# A nanobody against a helical face of a DUF4398 protein

The nanobody covers a largely helical surface of a DUF4398 domain-containing protein from Gammaproteobacteria, where exposed leucines sit among charged and polar side chains, with a short loop at one edge. All structures and outcomes here come from computation, not from measurement.

Target sequence: MKMTPVRTWPIVLATSIVFVGCGGVSDLTKDRVARSETAVRQAQQNVGNAEQGALELQKARDHLDQARRALNDKKEEPAVRHAQQAELYAELAVARTQSASARRAAEELQASIRTLRQEAERGNPTATDMQ

Starting nanobody: QVQLVESGGGLVQAGGSLRLSCAASESLNSEVVMGWFRQAPGPEREFVATINPSGTSTYYRNSVKGRFTISRDNAKNTVYLQMNNMKPEDTAVYYCAAVGVDEDDILKPYYYWGQGTQVTVSS

Predicted complex (target, then binder):
């Protein structure tokens, strides 16, 4: 009868599992919200005062605020959902801002090319005229 | 088809105040973010202020913080920009804008822009 006390101890450990499930927010959920915070902060820096991306950035901030509130209330599913949406809108805001910048740079280069062509035509008659 | 119509623009002396309104032609859904943008003489339209769907979260460009206030009245489908202590650099065409997304398809945002209203600040 010396082995009976050892067999009852594993049952007590099951209670510890229930306690963990009731009392906390998973490290995975905390990490997802932290990543969304970083993404929104980076998007704020990239968008600055630009028109393109400003509305998406506000959506990202709103979702981040909702994720933080859900995390504080220990509601994991809404916290994860809003964190994912905050990150996606932050990435969209950056993408829209960068696309607009690239388009502007191309337009400026095209204008410079037109100016150079006009100057070349004034100082160097076309090949058609030389034939 | 949603249309945004700005009003309240005009001429104001430096240090004065002006209130812009932007009315939507029909109810916008509860996920729509709205904002004000402006285009001065120069190459780019720029952000001024944005507001979340419930009106509880706002964001401002640094140069207008403390002088401008964005608000919305969802019962009237209207967003406002109260502009106080105005400066000559605030002279611009001001545009109202809205963006929304379908919760089931966040890859397809939809955008609405107003026609703009001129604001001129004389020194």
């Amino acid at each position: 009868m010396k082995m009976t006390p050892v067999r009852t101890w594993p049952i007590v450990l099951a209670t510890s599992i229930v306690f963990v499930g009731c009392g906390g927010v998973s490290d995975l959920t905390k990490d997802r919200v932290a990543r969304s915070e970083t993404a929104v902060r980076q998007a704020q820096q990239n968008v600055g005062n630009a028109e393109q991306g400003a509305l998406e950035l506000q959506k990202a901030r709103d979702h981040l605020d909702q994720a933080r509130r859900a995390l504080n209330d220990k509601k994991e599913e809404p916290a994860v959902r809003h964190a994912q949406q905050a990150e996606l809108y932050a990435e969209l805001a950056v993408a829209r801002t960068q696309s607009a910048s690239a388009r502007r740079a191309a337009e400026e280069l095209q204008a410079s090319i037109r100016t150079l062509r006009q100057e070349a035509e004034r100082g160097n008659p076309t090949a058609t005229d030389m034939q | 088809q949603v249309q945004l119509v700005e009003s309240g623009g005009g001429l104001v002396q430096a240090g004065g105040s002006l209130r812009l309104s932007c009315a939507a032609s029909e109810s916008l859904n509860s996920e729509v973010v709205m904002g004000w943008f402006r285009q001065a003489p120069g190459p780019e339209r720029e952000f001024v202020a944005t507001i979340n769907p419930s009106g509880t979260s706002t964001y401002y460009r640094n140069s207008v913080k403390g002088r401008f206030t964005i608000s919305r009245d969802n019962a009237k489908n209207t967003v406002y920009l109260q502009m106080n202590n105005m400066k000559p650099e605030d002279t611009a065409v001001y545009y109202c804008a809205a963006v929304g997304v379908d919760e089931d398809d966040i890859l397809k945002p939809y955008y609405y822009w107003g026609q703009g209203t001129q604001v001129t600040v004389s020194s």

Numbering is sequential along each chain, with no antibody scheme, and residues belong to the binder unless marked as the target's.

In the starting model, V33, F37 and V99 gather around target L55. CDR2 hydrogen-bonds to target Q58 and D62, while Y111 in CDR3 hydrogen-bonds to target E56 and leans on target R96. The framework takes part too: F47 pairs backbones with target N49, and E44 and R45 form salt bridges with target R104 and E51, respectively. Each variant is built on the baseline, the best design so far.

## 1. P53N+S57Y+Y59E

P53N+S57Y+Y59E, all in CDR2, is predicted to weaken binding sharply. In the baseline, P53 grazes target D62, S57 hydrogen-bonds to target Q58, and Y59 rests against target R61. The variant has no reliable pose. Tyrosine may be too bulky at 57, but its effect cannot be separated from the others.

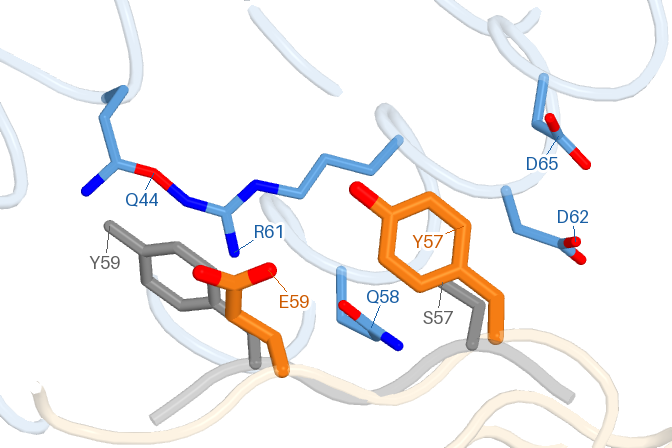
S57Y and Y59E near target Q58, R61 and D62, with old side chains gray, new ones orange and target residues blue. These views use one predicted model apiece and draw its polar contacts as dashes; the discussion ignores those that don't recur across predictions.

## 2. G35L+S57I+V99Y+P109A

Predicted binding also falls steeply with G35L+S57I+V99Y+P109A, and no convincing complex emerges. G35 and V99 both border target L55, so enlarging them together may crowd it. Isoleucine also lacks the hydroxyl that S57 can offer target Q58, while P109 has only a marginal contact with target L92 to lose.

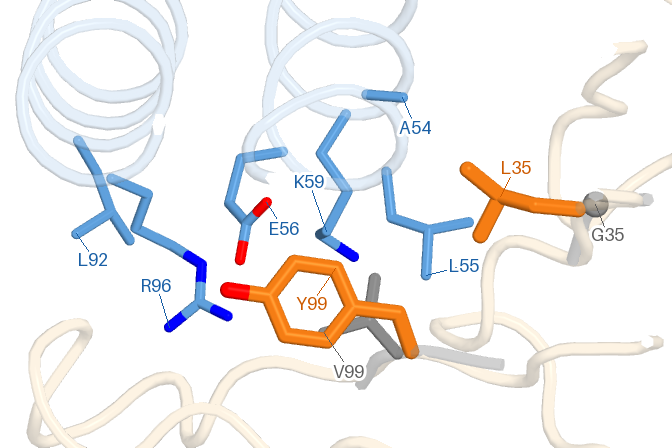
V99Y and G35L laid onto the baseline pose, around target A54, L55 and E56.

## 3. T50L+Y111R

T50L+Y111R is predicted to weaken binding greatly. It replaces two residues that both pack and hydrogen-bond, T50 at target Q58 and Y111 at target E56. Leucine cannot make a side-chain hydrogen bond, and arginine would bring positive charge toward target R96, but without a dependable pose these remain possible explanations.

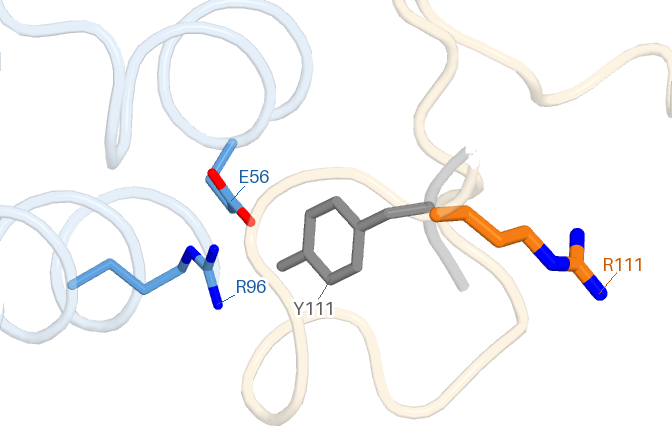
Y111R superimposed on the baseline pose, beside target E56 and R96.

## 4. P53L+Y59F+V101E+Y111W

With P53L+Y59F+V101E+Y111W, binding is predicted to weaken. E101 looks well placed, gaining a salt bridge to target K59 and hydrogen bonds to target H63 and Y89, and F59 still meets target R61. However, W111 gives up the tyrosine's hold on target E56 and R96, and L53 makes no lasting contact. The hydrogen bonds from F47 to target N49 and from N52 to target D62 also go. The losses apparently outweigh the gains.

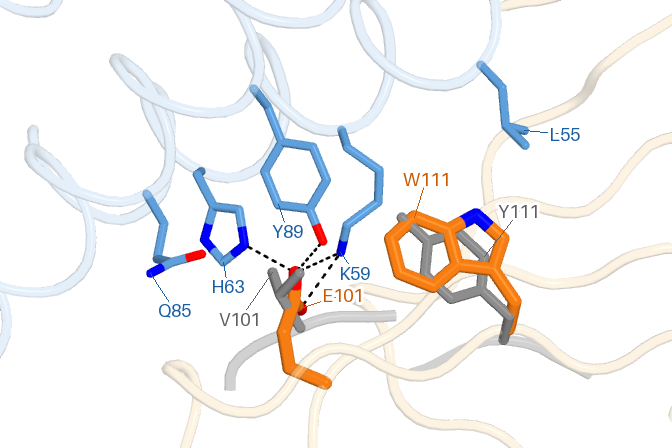
Y111W and V101E near target L55, K59, H63 and Y89, with the old binder laid onto the new pose.

## 5. N52S+V99L+Y110R

N52S+V99L+Y110R is predicted to strengthen binding and becomes the baseline. The longer L99 keeps the contact with target L55 and also reaches target E56. S52 stays against target D62 without the old hydrogen bond, and R110 has no stable partner. Meanwhile P53 settles onto target D62 and Y59 onto target Q44. Closer packing is a plausible explanation, though no single mutation can take the credit.

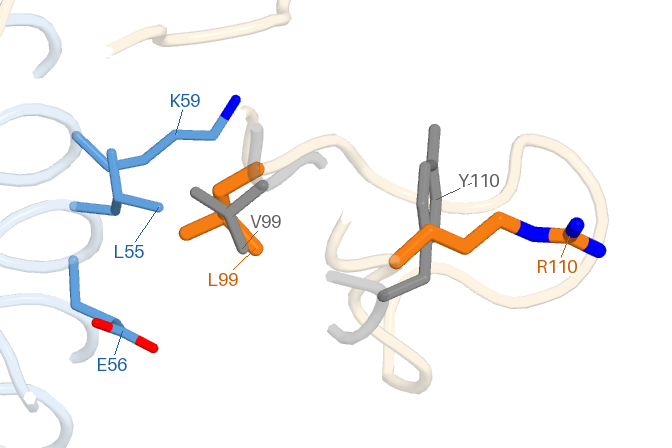
V99L and Y110R, shown with target L55, E56 and K59.

## 6. S57N+P109M

Adding S57N+P109M strengthens predicted binding, and both mutations are carried forward. Where serine bonds only to target Q58, N57 holds that residue through side chain and backbone and also bonds to target D65. An amide, both donor and acceptor, seems well suited to this polar patch. M109 adds a hydrophobic contact with target L92, and T50 gains a hydrogen bond to target R61. Either mutation could be responsible.

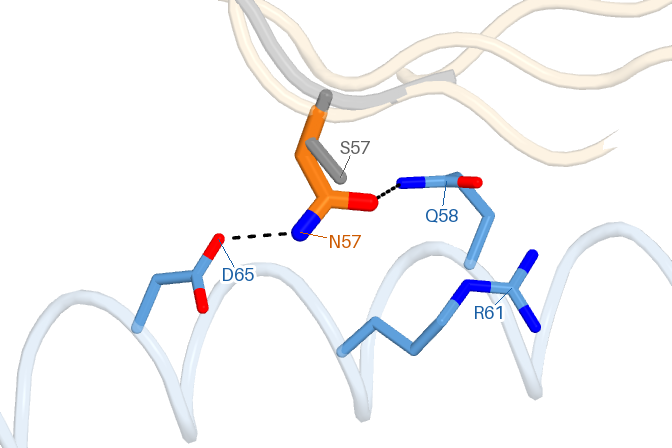
S57N among target Q58, R61 and D65.

## 7. T50V+L99Y+Y111L+Y112L

A large loss of binding is predicted for T50V+L99Y+Y111L+Y112L, which cannot be placed with confidence. It removes the hydroxyls of T50, near target Q58 and R61, and Y111, near target E56. It also puts a ring where L99 fits against target L55. Y112 has no regular contact to lose.

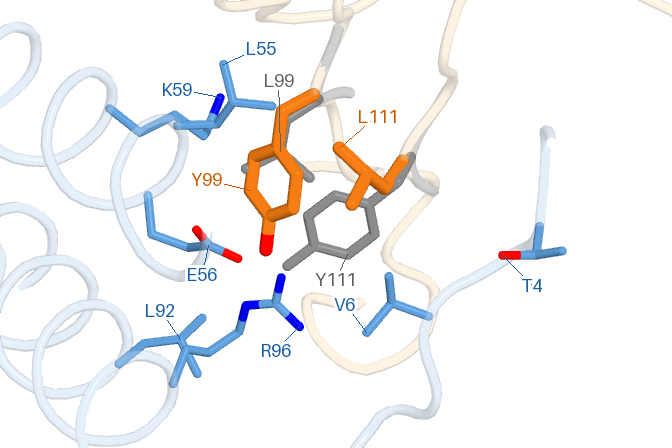
Y111L and L99Y overlaid on the baseline pose, near target L55, E56 and R96.

## 8. N29P+E31N+G100E+E103P

N29P+E31N+G100E+E103P is predicted to strengthen binding, making this the new baseline. Positions 29, 100 and 103 have no steady contact before or after, and N31 keeps the backbone hydrogen bond to target K59. The visible change is at target R61, which leaves T50 to bond with N57 and the T58 backbone, and now packs against N57. The prolines may stiffen the loops, but the mutated residues' own contacts do not explain the gain.

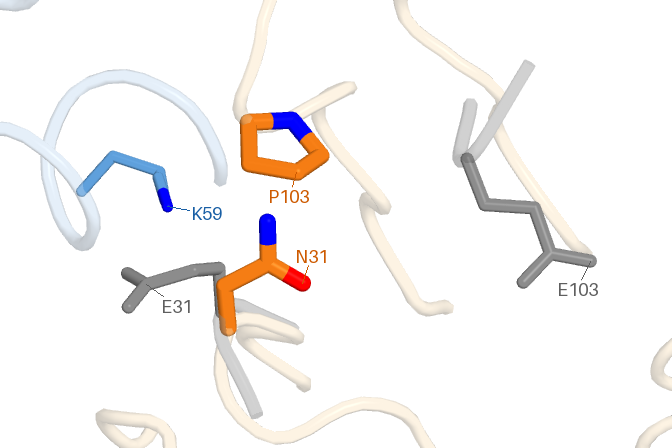
E31N and E103P, shown with target K59.

## 9. T56S+Y111N

Binding is predicted to weaken with T56S+Y111N. Neither residue at 56 engages the target, which makes position 111 the likelier cause. The short asparagine loses the hydrogen bond and packing at target E56 and only brushes target R96. In CDR2, N57 also stops packing against target R61.

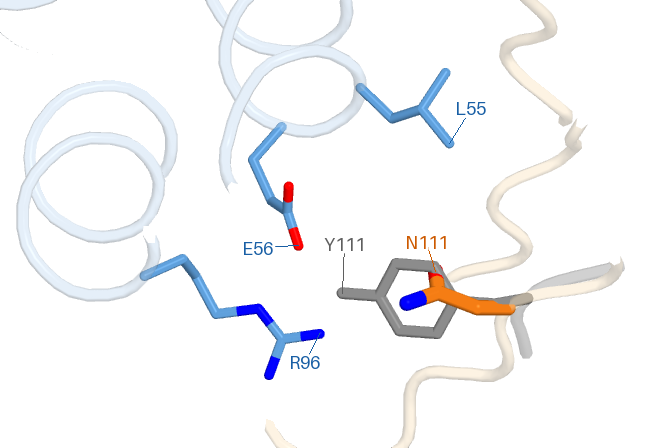
Y111N beside target L55, E56 and R96.

## 10. T50R+N57V+Y111F

T50R+N57V+Y111F severely weakens predicted binding and yields no trustworthy pose. Valine cannot reproduce the side-chain bonds from N57 to target Q58, R61 and D65. Phenylalanine keeps the ring at 111 but has no hydroxyl for target E56, and R50 would place a long, positive side chain near target R61. Any of these could contribute.

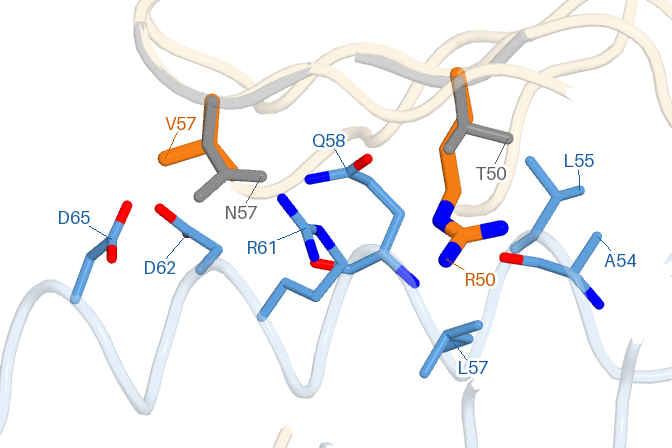
N57V and T50R laid onto the baseline pose, facing target Q58, R61 and D65.

## 11. N31Y+I51F+N57R+Y111P

The prediction for N31Y+I51F+N57R+Y111P is much weaker binding, with the pose unresolved. Proline removes the ring that meets target E56 and R96 and may distort CDR3, while R57 could be repelled by target R61. The new aromatics are harder to judge, since N31 bonds to target K59 through its backbone and I51 only skims target Q58.

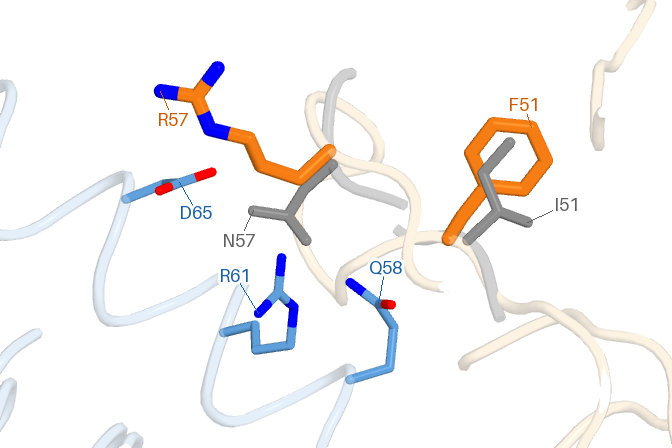
N57R and I51F superimposed on the baseline pose, near target Q58, R61 and D65.

## 12. N57S+I106P+M109P+R110K

N57S+I106P+M109P+R110K is predicted to weaken binding. S57 retains the bonds to target Q58 but loses target R61 and D65. The prolines give up two hydrophobic contacts, I106 with target Y89 and M109 with target L92, while position 110 remains unengaged. Both mutations of variant 6 are reversed here, so the result fits their value without isolating either.

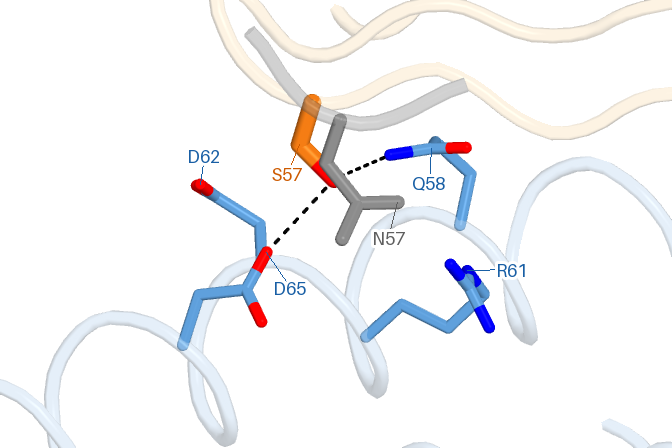
N57S with target Q58, R61, D62 and D65.

## 13. Y59F+L99S

Predicted binding drops with Y59F+L99S. F59 keeps target Q44 and R61 but no longer touches target L57, and the small, polar S99 keeps target L55 but falls short of target E56. Target R61 also loses its hydrogen bonds to N57 and T58. Trimming these side chains seems to loosen the fit, although their shares are unknown.

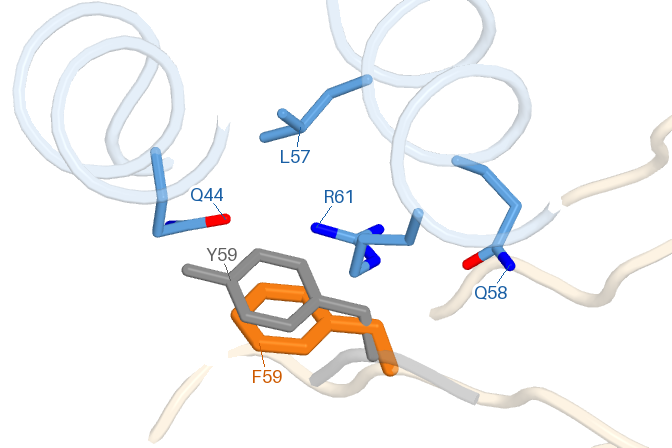
Y59F near target Q44, L57 and R61.

## 14. N31E+Y111D

N31E+Y111D is predicted to weaken binding substantially. E31 restores the starting residue and keeps its backbone bond to target K59, so suspicion falls on D111. The aspartate forms a salt bridge with target R96, but sits close to the like charge of target E56 and loses the aromatic packing. N57 and T58 also release target R61. Matching one of two opposite charges appears to be a poor trade for the tyrosine.

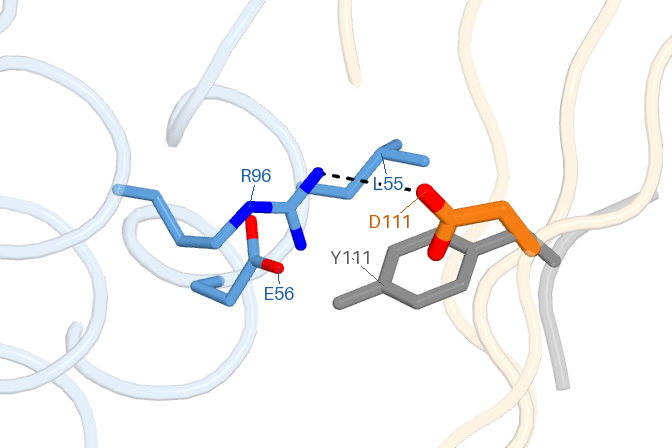
Y111D next to target L55, E56 and R96.

## 15. S52G+T56P+A98F

S52G+T56P+A98F leaves predicted binding about the same, so the baseline stands. G52 makes only glancing contact with target Q58 and D62, P56 has no steady partner, and F98 scarcely meets target L55, just as alanine does. N57 trades a hydrogen bond to target Q58 for bonds to target D62 and the backbone of target R61, which may offset the lost packing at 52.

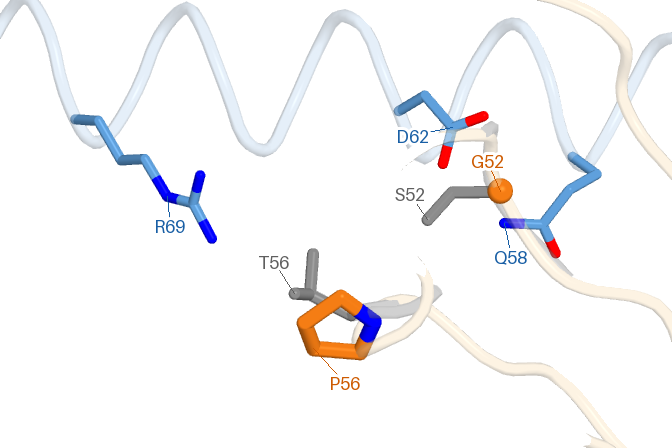
S52G and T56P near target Q58, D62 and R69.

## 16. V33I+T50S+A97P+Y111K

Far weaker binding is predicted for V33I+T50S+A97P+Y111K. I33 and S50 preserve their predecessors' contacts, and P97 packs more closely on target L55. K111, however, only grazes target E51, Q52 and E56, losing the tyrosine's hydrogen bond and packing. CDR2 loosens too, as S52 leaves target D62 and N57 loses bonds to target Q58 and R61. The lysine is a likely contributor, though proline could also strain the backbone.

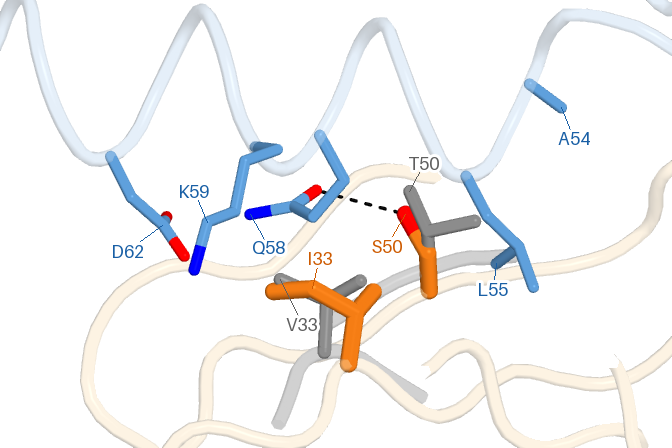
V33I and T50S against target L55, Q58 and K59.

## 17. T50S+T56L

T50S+T56L makes little difference to predicted binding and is not kept. S50 retains a hydroxyl and bonds to target Q58 and R61, while L56 makes no persistent contact. S52 and N57 lose the same contacts as in variant 16, suggesting that neither those losses nor T50S alone explains that variant's large decline.

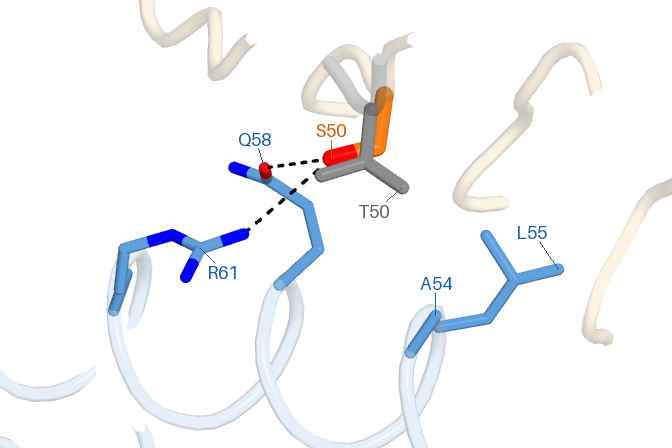
T50S beside target A54, L55, Q58 and R61.

## 18. T50R+P53Y+L99F+Y111L

T50R+P53Y+L99F+Y111L is predicted to weaken binding drastically, leaving no credible pose. Larger side chains replace T50 at target Q58, P53 near target D62 and L99 at target L55, while L111 cannot supply the tyrosine's bond to target E56. Crowding and lost hydrogen bonds are both plausible causes.

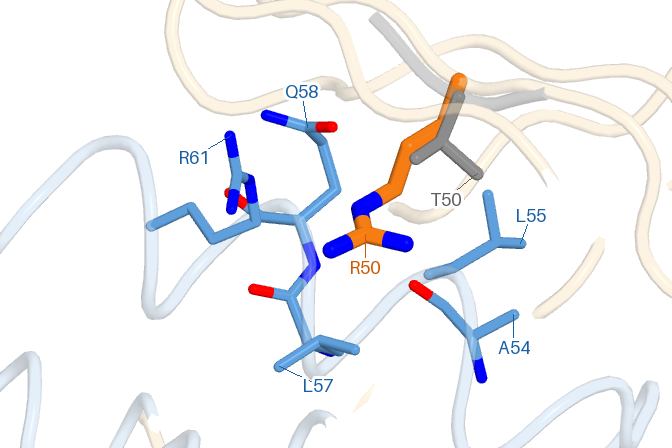
T50R overlaid on the baseline pose, near target L55, Q58 and R61.

## The best design

Variant 8 is the best overall and is predicted to bind much more strongly than the start, with a confidently modelled interface. It carries N29P+E31N+N52S+S57N+V99L+G100E+E103P+P109M+Y110R, accumulated in variants 5, 6 and 8.

Final sequence: QVQLVESGGGLVQAGGSLRLSCAASESLPSNVVMGWFRQAPGPEREFVATISPSGTNTYYRNSVKGRFTISRDNAKNTVYLQMNNMKPEDTAVYYCAALEVDPDDILKMRYYWGQGTQVTVSS

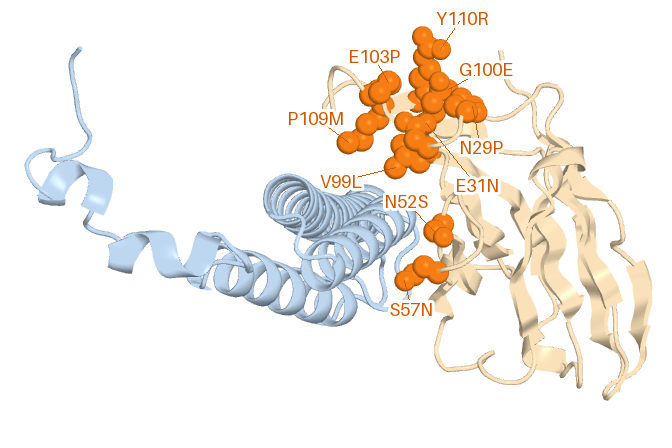
The whole final complex, with the target pale blue, the binder pale orange and side chains that differ from the start as orange spheres.

## What this target wants from a binder

The predictions favor a snug hydrophobic center around target L55, formed by V33, F37 and L99, with V101, I106 and M109 extending the packing to target Y89 and L92. Leucine appears to be a good size at 99, since variants with serine or an aromatic there fare worse, though always alongside other mutations. The framework contacts to target N49, E51 and R104 persist in the best design, but no mutation tests them directly.

Along target Q58, R61 and D65, the models prefer compact, uncharged hydrogen-bonding residues: threonine or serine at 50 and asparagine at 57, with Y59 packed alongside. At target E56 and R96 they favor Y111, whose ring and hydroxyl serve both neighbors without adding charge. Every variant that replaces it is predicted to bind more weakly, a consistent pattern even though none changes it alone.

Position 56 appears tolerant. Elsewhere, the predictions argue against bulky or charged residues at 50 and 57, rings at 99, and new salt bridges that come at the cost of established packing and hydrogen bonds.